A tyrosine on a helix of the bacterial antitoxin SocA-like Panacea domain-containing protein marked the site examined here, with leucines to one side and acidic residues nearby. The binder was a helical miniprotein of 86 residues. All structures and changes in binding described below were computed, and none was measured.

Target sequence: MIDITTIIEALYYILRKLGKTDKIKLVKLIYLADKYHLIRYGRTITNDDYYAMEHGPVGTTVKDVLSLDSFNISKSGYKYASGLIEIIDDNSFRANPDARVSFDMLSESDKEALDFVVEKFGKMGPWKLRDYTHKYPEWYQYEDLFTNKLTKRERIDTKELLSTIKDDPLKMPSKQHIKESKKILSGNFD

Starting binder sequence: SEEEEKELEEAKELLEEAKELVEKLLKKEGVDPKLAEMVKKMLKNSEKNFEKAKKRVEDDDDDNMINRKAVMRVLLRFIKVLKEQL

Predicted structure:
Amino acid sequence: MIDITTIIEALYYILRKLGKTDKIKLVKLIYLADKYHLIRYGRTITNDDYYAMEHGPVGTTVKDVLSLDSFNISKSGYKYASGLIEIIDDNSFRANPDARVSFDMLSESDKEALDFVVEKFGKMGPWKLRDYTHKYPEWYQYEDLFTNKLTKRERIDTKELLSTIKDDPLKMPSKQHIKESKKILSGNFD
Amino acid sequence: SEEEEKELEEAKELLEEAKELVEKLLKKEGVDPKLAEMVKKMLKNSEKNFEKAKKRVEDDDDDNMINRKAVMRVLLRFIKVLKEQL
């Protein structure tokens, strides 16, 4: 079941770490965090519905939240989202600096996934990140349909997010796992 | 499974129909070279994706998660385009 509060907090979490961030980049970072979490922990963070669109995979609830439009999301969702997330120009967002968030909807593994994508992909521009997401089979299986303007969107089933590519960054150890391994190696084996 | 084998057979039938329609289209006089290039590429990609879906069923291989239903959806759209051009 999709929980819009979780999505809002995940977006706020990313924005707090990156500052001003483009809409396309936010959508792709959430997609990659959901992939990360599914691959490692057997569930997505957001439980969003995914579609392949011209500019890559899109979680439709994430897209609706970023519209900041009460017609696209519930009144309570809009109130929460607009209190945490601000539009600063046509396509960019920031975390509201006055908001106080406890992140009750995000588990430690959710935060691990979000931290990972911020670190690994956070320096990429939005179009470079979009092009990166086109490498995944859940999108490129539909590439010809987009190139030839035969569709506007195609469904991506959640299990398709398990797909990986050669030398996939999403399979790399997290900083937390490296720290845990270092503790084990430096720890007492007696 | 039996359902996976049935879906794969349905995708194979759509692929064969697309192959026949592409052959017919390319035999027409005056075919737009851009259209010819498009349909050849789409057929090649459809064949590639079908083989990936087939391999997944046969080998239970999780390296490429090409969805059999996605293969059929692309083929149905491709067939529609081919029929419109014929």
């Amino acid at each position: 079941m999709i929980d819009i509060t979780t999505i809002i907090e995940a977006l706020y979490y990313i924005l707090r770490k990156l500052g001003k961030t483009d809409k396309i980049k936010l959508v792709k970072l959430i997609y990659l965090a959901d992939k990360y979490h599914l691959i490692r922990y057997g569930r997505t963070i957001t439980n969003d519905d995914y579609y392949a669109m011209e500019h890559g995979p899109v979680g439709t609830t994430v897209k609706d939240v970023l519209s900041l439009d009460s017609f696209n999301i519930s009144k309570s969702g809009y109130k929460y989202a607009s209190g945490l997330i601000e539009i600063i120009d046509d396509n960019s967002f920031r975390a509201n600096p006055d908001a106080r968030v406890s992140f009750d909807m995000l588990s430690e593994s959710d935060k691990e996934a979000l931290d990972f994508v911020v670190e690994k992909f956070g320096k990429m521009g939005p179009w470079k990140l979009r092009d990166y997401t086109h490498k995944y089979p859940e999108w490129y299986q539909y590439e010809d349909l987009f190139t030839n303007k035969l569709t506007k969107r195609e469904r991506i089933d959640t299990k398709e997010l398990l797909s990986t590519i050669k030398d996939d960054p999403l399979k790399m150890p997290s900083k937390q796992h490296i720290k845990e391994s270092k503790k084990i190696l430096s720890g007492n084996f007696d | 499974s039996e359902e996976e084998e049935k879906e794969l057979e349905e995708a194979k039938e759509l692929l064969e129909e697309a192959k026949e329609l592409v052959e017919k289209l390319l035999k027409k006089e005056g075919v737009d070279p851009k259209l010819a290039e498009m349909v050849k590429k789409m057929l090649k990609n459809s064949e590639k994706n079908f083989e990936k879906a087939k391999k997944r069923v046969e080998d239970d291989d999780d390296d490429n998660m090409i969805n059999r239903k996605a293969v059929m959806r692309v083929l149905l759209r491709f067939i529609k385009v081919l029929k419109e051009q014929l």

In the starting model, binder helix 3 lay against that tyrosine, Tyr142, helix 2 ran past target Asp144, and the connecting loop reached target Glu160 and Ser163. Each step was made from the current lead, the best design up to that point, and compared with it.

The first substitution, Ala70Leu, enlarged a helix 3 residue that rested on target Gln141 and Tyr142. Given this substitution, the binder was predicted to bind far worse. No reliable pose emerged, but the likely explanation was that a space suited to a methyl group could not hold leucine.

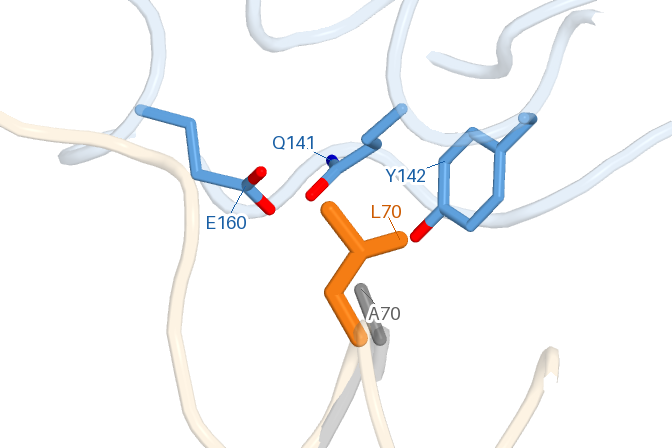
Ala70Leu overlaid on the lead's pose, with the old side chain in gray, the new one in orange, and target Gln141, Tyr142 and Glu160 in blue. Only one of the repeated predictions is pictured each time, with dashes for its possible hydrogen bonds; some don't hold up in repeat predictions, and the text doesn't count them.

Met42His altered a helix 2 residue that lay against target Asp144 and Leu150. For this variant, the modelled interface was much weaker. The binder could not be placed with confidence; a rigid, polar ring may have been a poor replacement for a flexible, nonpolar chain beside the leucine.

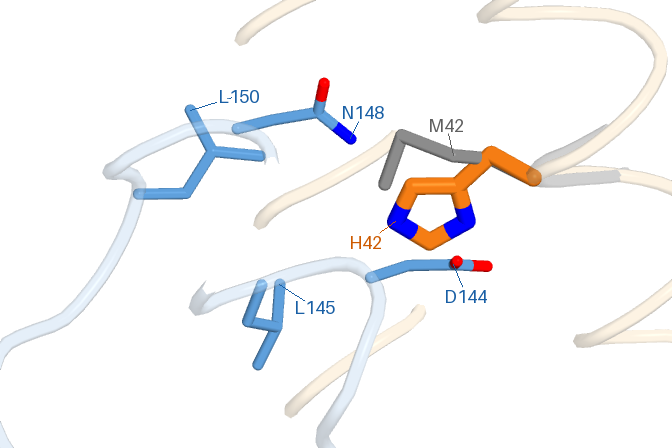
Met42His overlaid on the lead's pose, beside target Asp144, Leu145, Asn148 and Leu150.

The next step paired Met42Ile, at the same position, with Asn67Gln in the binder loop, where the asparagine hydrogen-bonded to target Asp157 and touched Glu160. In the double mutant, predicted binding was greatly diminished. Its pose was uncertain, and this step alone could not apportion the loss.

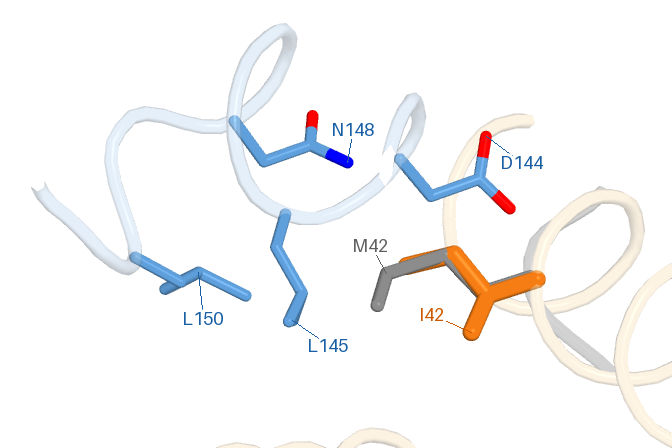
Met42Ile overlaid on the lead's pose, near target Asp144, Asn148 and Leu150.

Val74Ile added one carbon to a helix 3 side chain seated on target Tyr142 and Leu145. The computed verdict was a loss. No dependable contacts could be assigned, although the result suggested that valine already filled the available room.

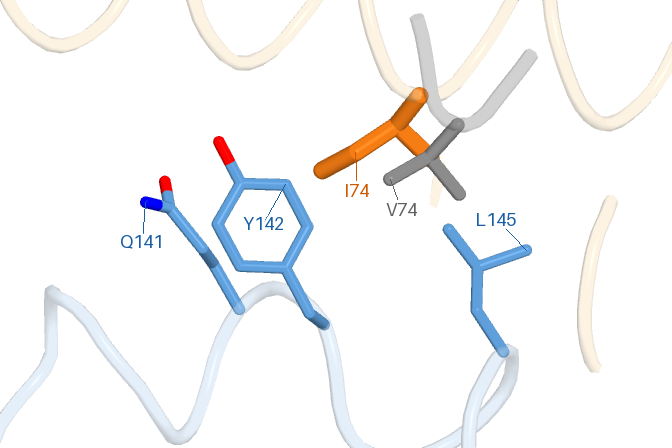
Val74Ile with target Gln141, Tyr142 and Leu145.

Ile66Ser replaced a binder loop residue that leaned on target Gln141. Once it carried serine, the binder was expected to hold the target more loosely. Its placement was unresolved, but a small polar side chain presumably covered less of the target helix.

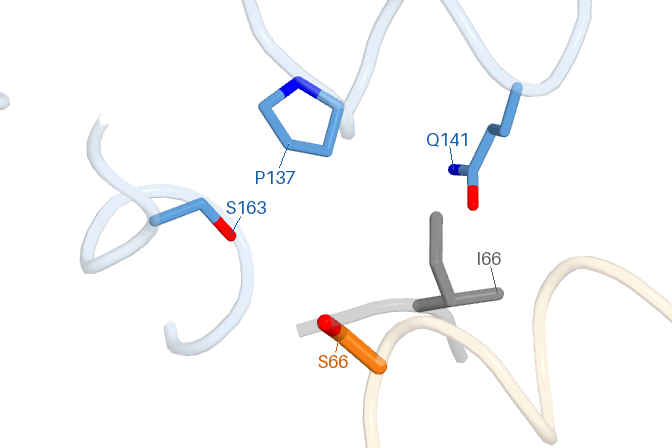
Ile66Ser with target Pro137, Gln141 and Ser163.

Met42Tyr returned to the binder methionine beside target Asp144 and Leu150. With tyrosine there, the binder was predicted to bind far worse. As with histidine, no trustworthy pose was obtained, and the two results together suggested that this position accommodated rings poorly.

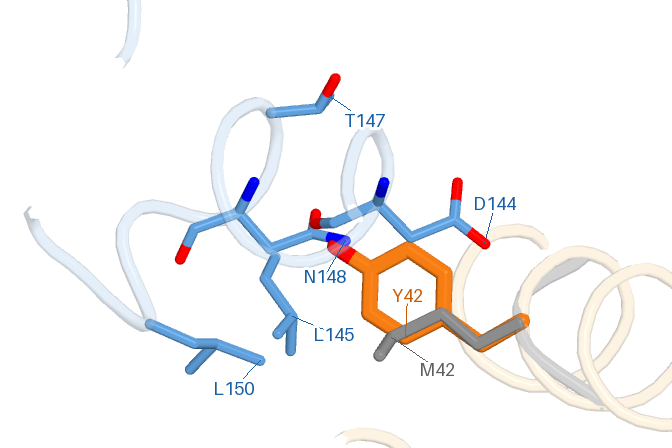
Met42Tyr overlaid on the lead's pose, near target Asp144, Thr147, Asn148 and Leu150.

Asn67Gln was then made alone, lengthening the binder amide that met target Asp157 and Glu160. This variant's interface was computed to be much weaker. The model settled on no clear arrangement; the extra methylene may have carried the amide past its hydrogen-bonding partners. This substitution was therefore sufficient to account for the earlier double mutant's loss.

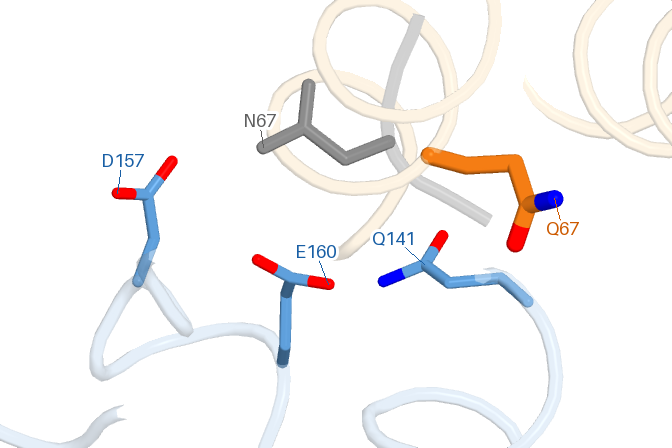
Asn67Gln overlaid on the lead's pose, with target Gln141, Asp157 and Glu160.

Ala70Glu put an acid where the binder's alanine met target Gln141 and Tyr142. Predicted binding of the mutant was sharply diminished, and no credible pose was found. Since leucine had also fared badly, size was the simplest shared explanation, perhaps compounded here by repulsion from target Glu160.

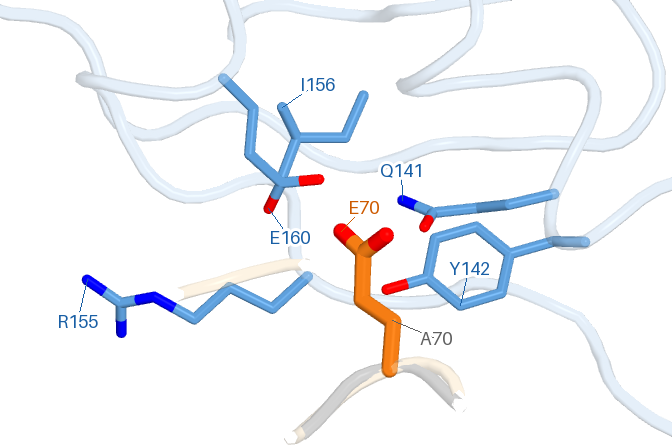
Ala70Glu overlaid on the lead's pose, near target Gln141, Tyr142, Arg155 and Glu160.

Ile66Phe exchanged the loop isoleucine on target Gln141 for an aromatic residue. The predicted effect was neutral, and the starting design remained the current lead. The ring lay against target Glu160 instead, while binder Lys52 lost its hydrogen bond to target Tyr140. Set beside serine, this suggested that nonpolar bulk was useful at position 66.

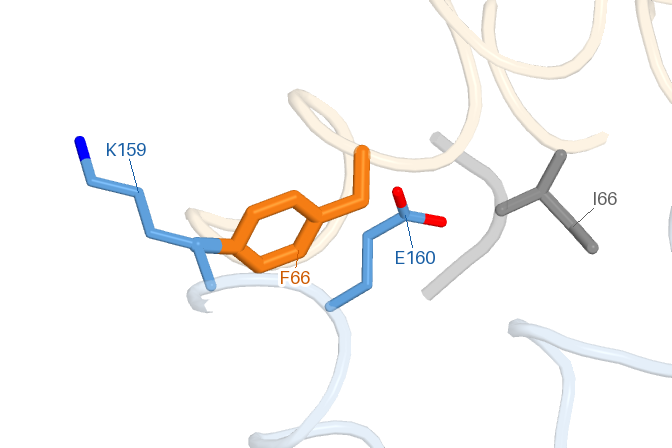
Ile66Phe with target Lys159 and Glu160, the earlier binder overlaid on the new pose.

Asp63Glu lengthened an acidic binder loop residue that only grazed target Thr164. With this substitution in place, the binder was predicted to bind far more tightly, and the variant became the current lead. Glu63 rested against target Ile165, the backbones of binder Asp62 and target Thr164 formed a hydrogen bond, and binder Asn64 gained one to target Tyr140. Because the charge was unchanged, the added reach probably helped the loop settle along the target.

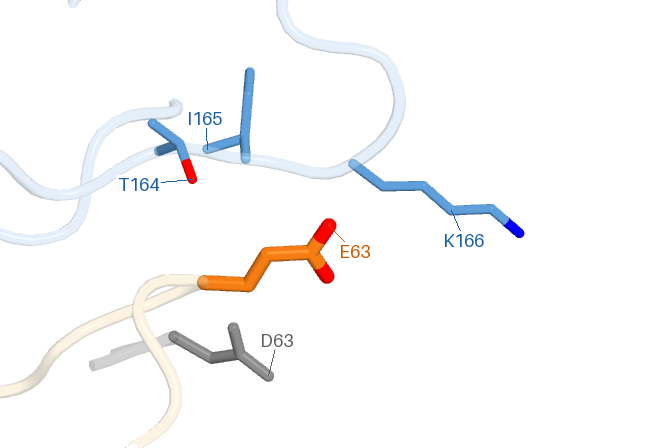
Asp63Glu with target Thr164, Ile165 and Lys166.

Lys52Phe and Met65Ile came together. The helix 2 lysine had hydrogen-bonded to target Tyr140, and the loop methionine had met target Ser163 through packing and a backbone hydrogen bond. Given both substitutions, the binder was expected to bind far worse. Phe52 found no lasting partner, whereas Ile65 kept both interactions. The missing bond to Tyr140 was a plausible cause, but a cost from branching at position 65 could not be excluded.

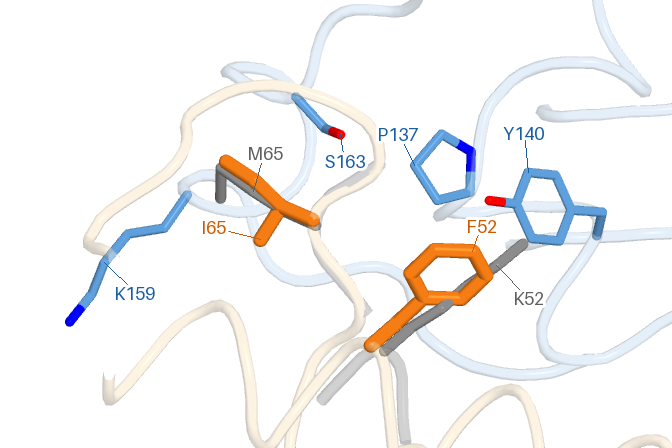
Lys52Phe and Met65Ile with target Pro137, Tyr140, Lys159 and Ser163.

Val74Ala trimmed the binder valine that contacted target Tyr142 and Leu145. For this variant, modelled binding was much weaker, and the pose was indeterminate. With a larger and a smaller side chain both disfavored, valine appeared to match this nonpolar patch closely.

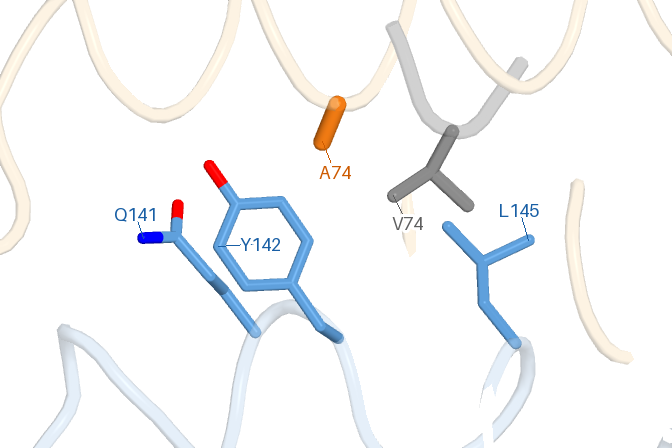
Val74Ala with target Gln141, Tyr142 and Leu145.

Asp62Leu changed the loop residue whose backbone was hydrogen-bonded to that of target Thr164. Predicted binding was enhanced, and this mutant became the current lead. Leu62 kept that bond and added a backbone hydrogen bond to target Ser163. Binder Val57 now touched target Lys159, and binder Asn67 traded a backbone hydrogen bond to target Gln141 for a bond to Asp157. As the leucine's own contacts involved the backbone, the benefit may have come from a better loop shape or from less crowding of negative charge in this acidic stretch of the binder.

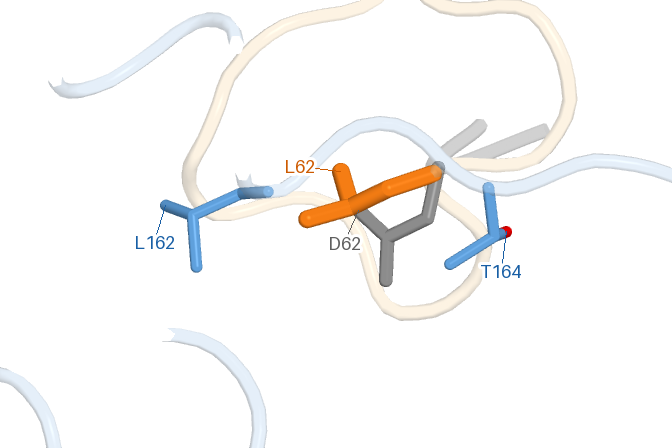
Asp62Leu with target Leu162 and Thr164.

Lys41Arg and Met42Arg altered neighbors on helix 2, where the lysine had brushed target Asp144 and the methionine had lain against Asp144 and Leu150. The computed verdict was a large loss. Arg41 made no stable contact, and Arg42 only skimmed target Asp144, Asn148 and Leu150. The newly gained contacts of binder Val57 and Asn67 disappeared, as did the packing of Val74 on target Tyr142. Poorer nonpolar packing at position 42 may have unsettled the wider interface, though the two substitutions were not tested separately.

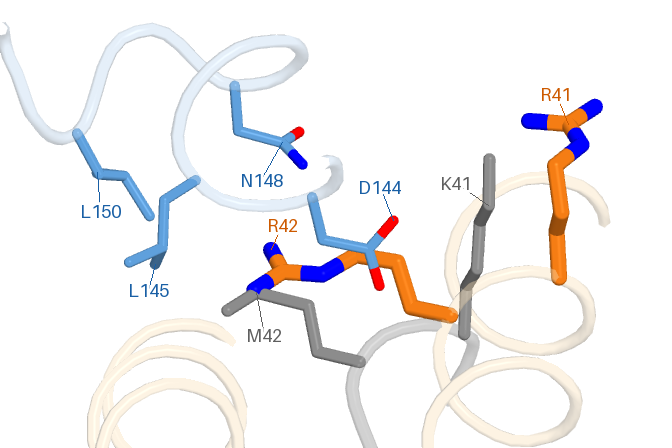
Lys41Arg and Met42Arg with target Asp144, Leu145, Asn148 and Leu150.

Arg56Tyr and Arg73Ile removed two binder arginines. In the current lead, Arg56 on helix 2 had no persistent target contact. Arg73 on helix 3 hydrogen-bonded to target Tyr142 and the Arg155 backbone and formed salt bridges with Asp157 and Glu160, but also lay near the positive charge of Arg155. Once both were replaced, the binder was predicted to bind more tightly, and the pair was carried forward.

Tyr56 likewise had no steady partner, and Ile73 made only glancing contact with target Tyr142, Leu145 and Glu154. Binder Leu62 gained packing on target Thr164 but lost its bond to Ser163, and binder Met65 reached target Lys159 and Glu160. Binder Met42 and Val57 parted from target Leu150 and Lys159, respectively. These contacts did not readily explain the gain. Relief of like-charge repulsion or closer loop packing may have contributed, and neither substitution could be credited alone.

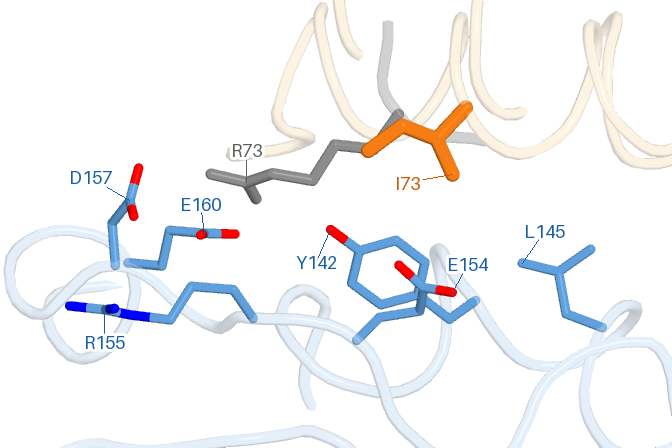
Arg73Ile with target Tyr142, Leu145, Glu154, Arg155, Asp157 and Glu160.

Met42Ile was next made alone, in a lead whose methionine touched only target Asp144. Given isoleucine, the binder was predicted to bind about as well, and the lead was unchanged. Ile42 kept that contact, and binder Arg77 gained a hydrogen bond to the backbone of target Leu150. An aliphatic residue of similar size thus seemed acceptable, at least in this background.

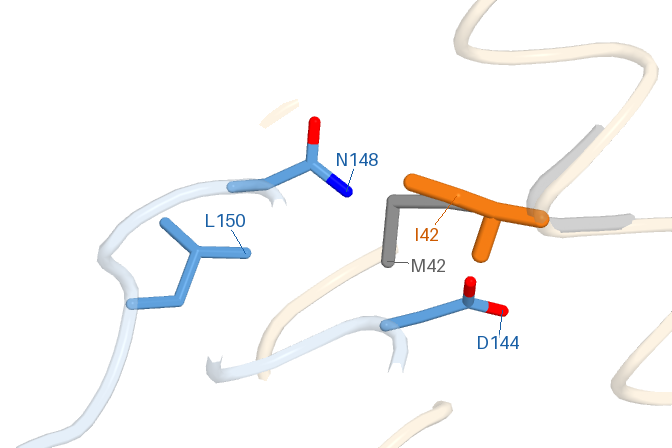
Met42Ile with target Asp144, Asn148 and Leu150.

Asn45Asp was combined with Ile66Leu. The helix 2 asparagine had touched and hydrogen-bonded to target Asp144, while the loop isoleucine by now covered target Pro137, Tyr140 and Gln141. For this variant, the predicted interface was far weaker, and no reliable pose was available. Replacing a hydrogen-bond donor with a negative charge beside Asp144 was probably unfavorable, although the different shape of leucine could also have mattered.

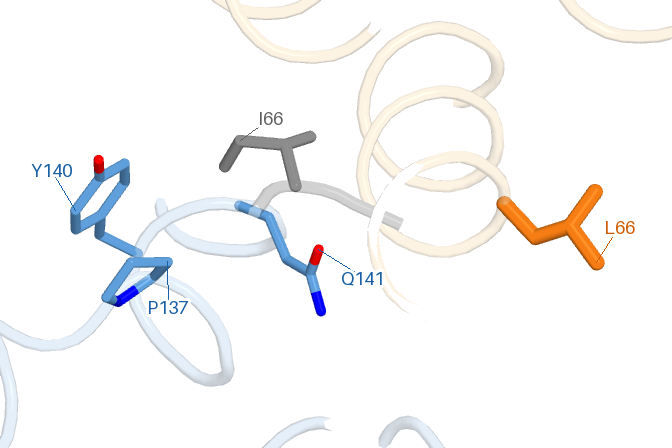
Ile66Leu overlaid on the lead's pose, with target Pro137, Tyr140 and Gln141.

The best design overall carried Arg56Tyr, Asp62Leu, Asp63Glu and Arg73Ile. It was predicted to bind far better than the starting design, and its interface was modelled with confidence.

Final binder sequence: SEEEEKELEEAKELLEEAKELVEKLLKKEGVDPKLAEMVKKMLKNSEKNFEKAKKYVEDDDLENMINRKAVMIVLLRFIKVLKEQL

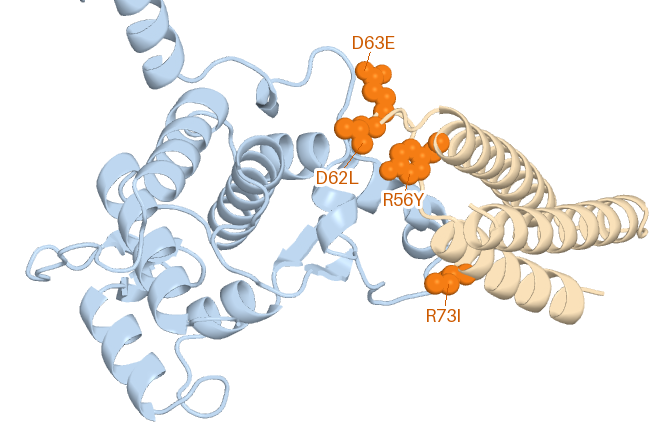
The final complex, with the target in pale blue, the binder in pale orange and the side chains that differ from the start as orange spheres.

Taken together, the predictions favored a close fit of helix 3 against target Gln141, Tyr142 and Leu145, with alanine at binder position 70 and valine at 74. Further along, binder Arg77 formed a salt bridge with target Glu154 and Val81 met target Leu150, though neither was varied. On helix 2, the preferred designs had methionine or isoleucine at 42, with the hydrogen-bond donors Asn45 and Lys52 facing target Asp144 and Tyr140; the evidence for those donors came only from paired substitutions.

In the binder loop, the predictions favored leucine at 62 and glutamate at 63 along target Thr164 and Ile165, a sizeable nonpolar residue at 66 and the short amide of asparagine at 67, with Met65 retained against target Lys159, Glu160, Leu162 and Ser163. The salt bridges of binder Arg73 were dispensable, at least alongside Arg56Tyr. The predictions argued against larger residues at 70, enlarging or shrinking 74, lengthening 67, a small polar residue at 66 and rings at 42, and, less certainly, against a positive charge at 42 or a negative one at 45.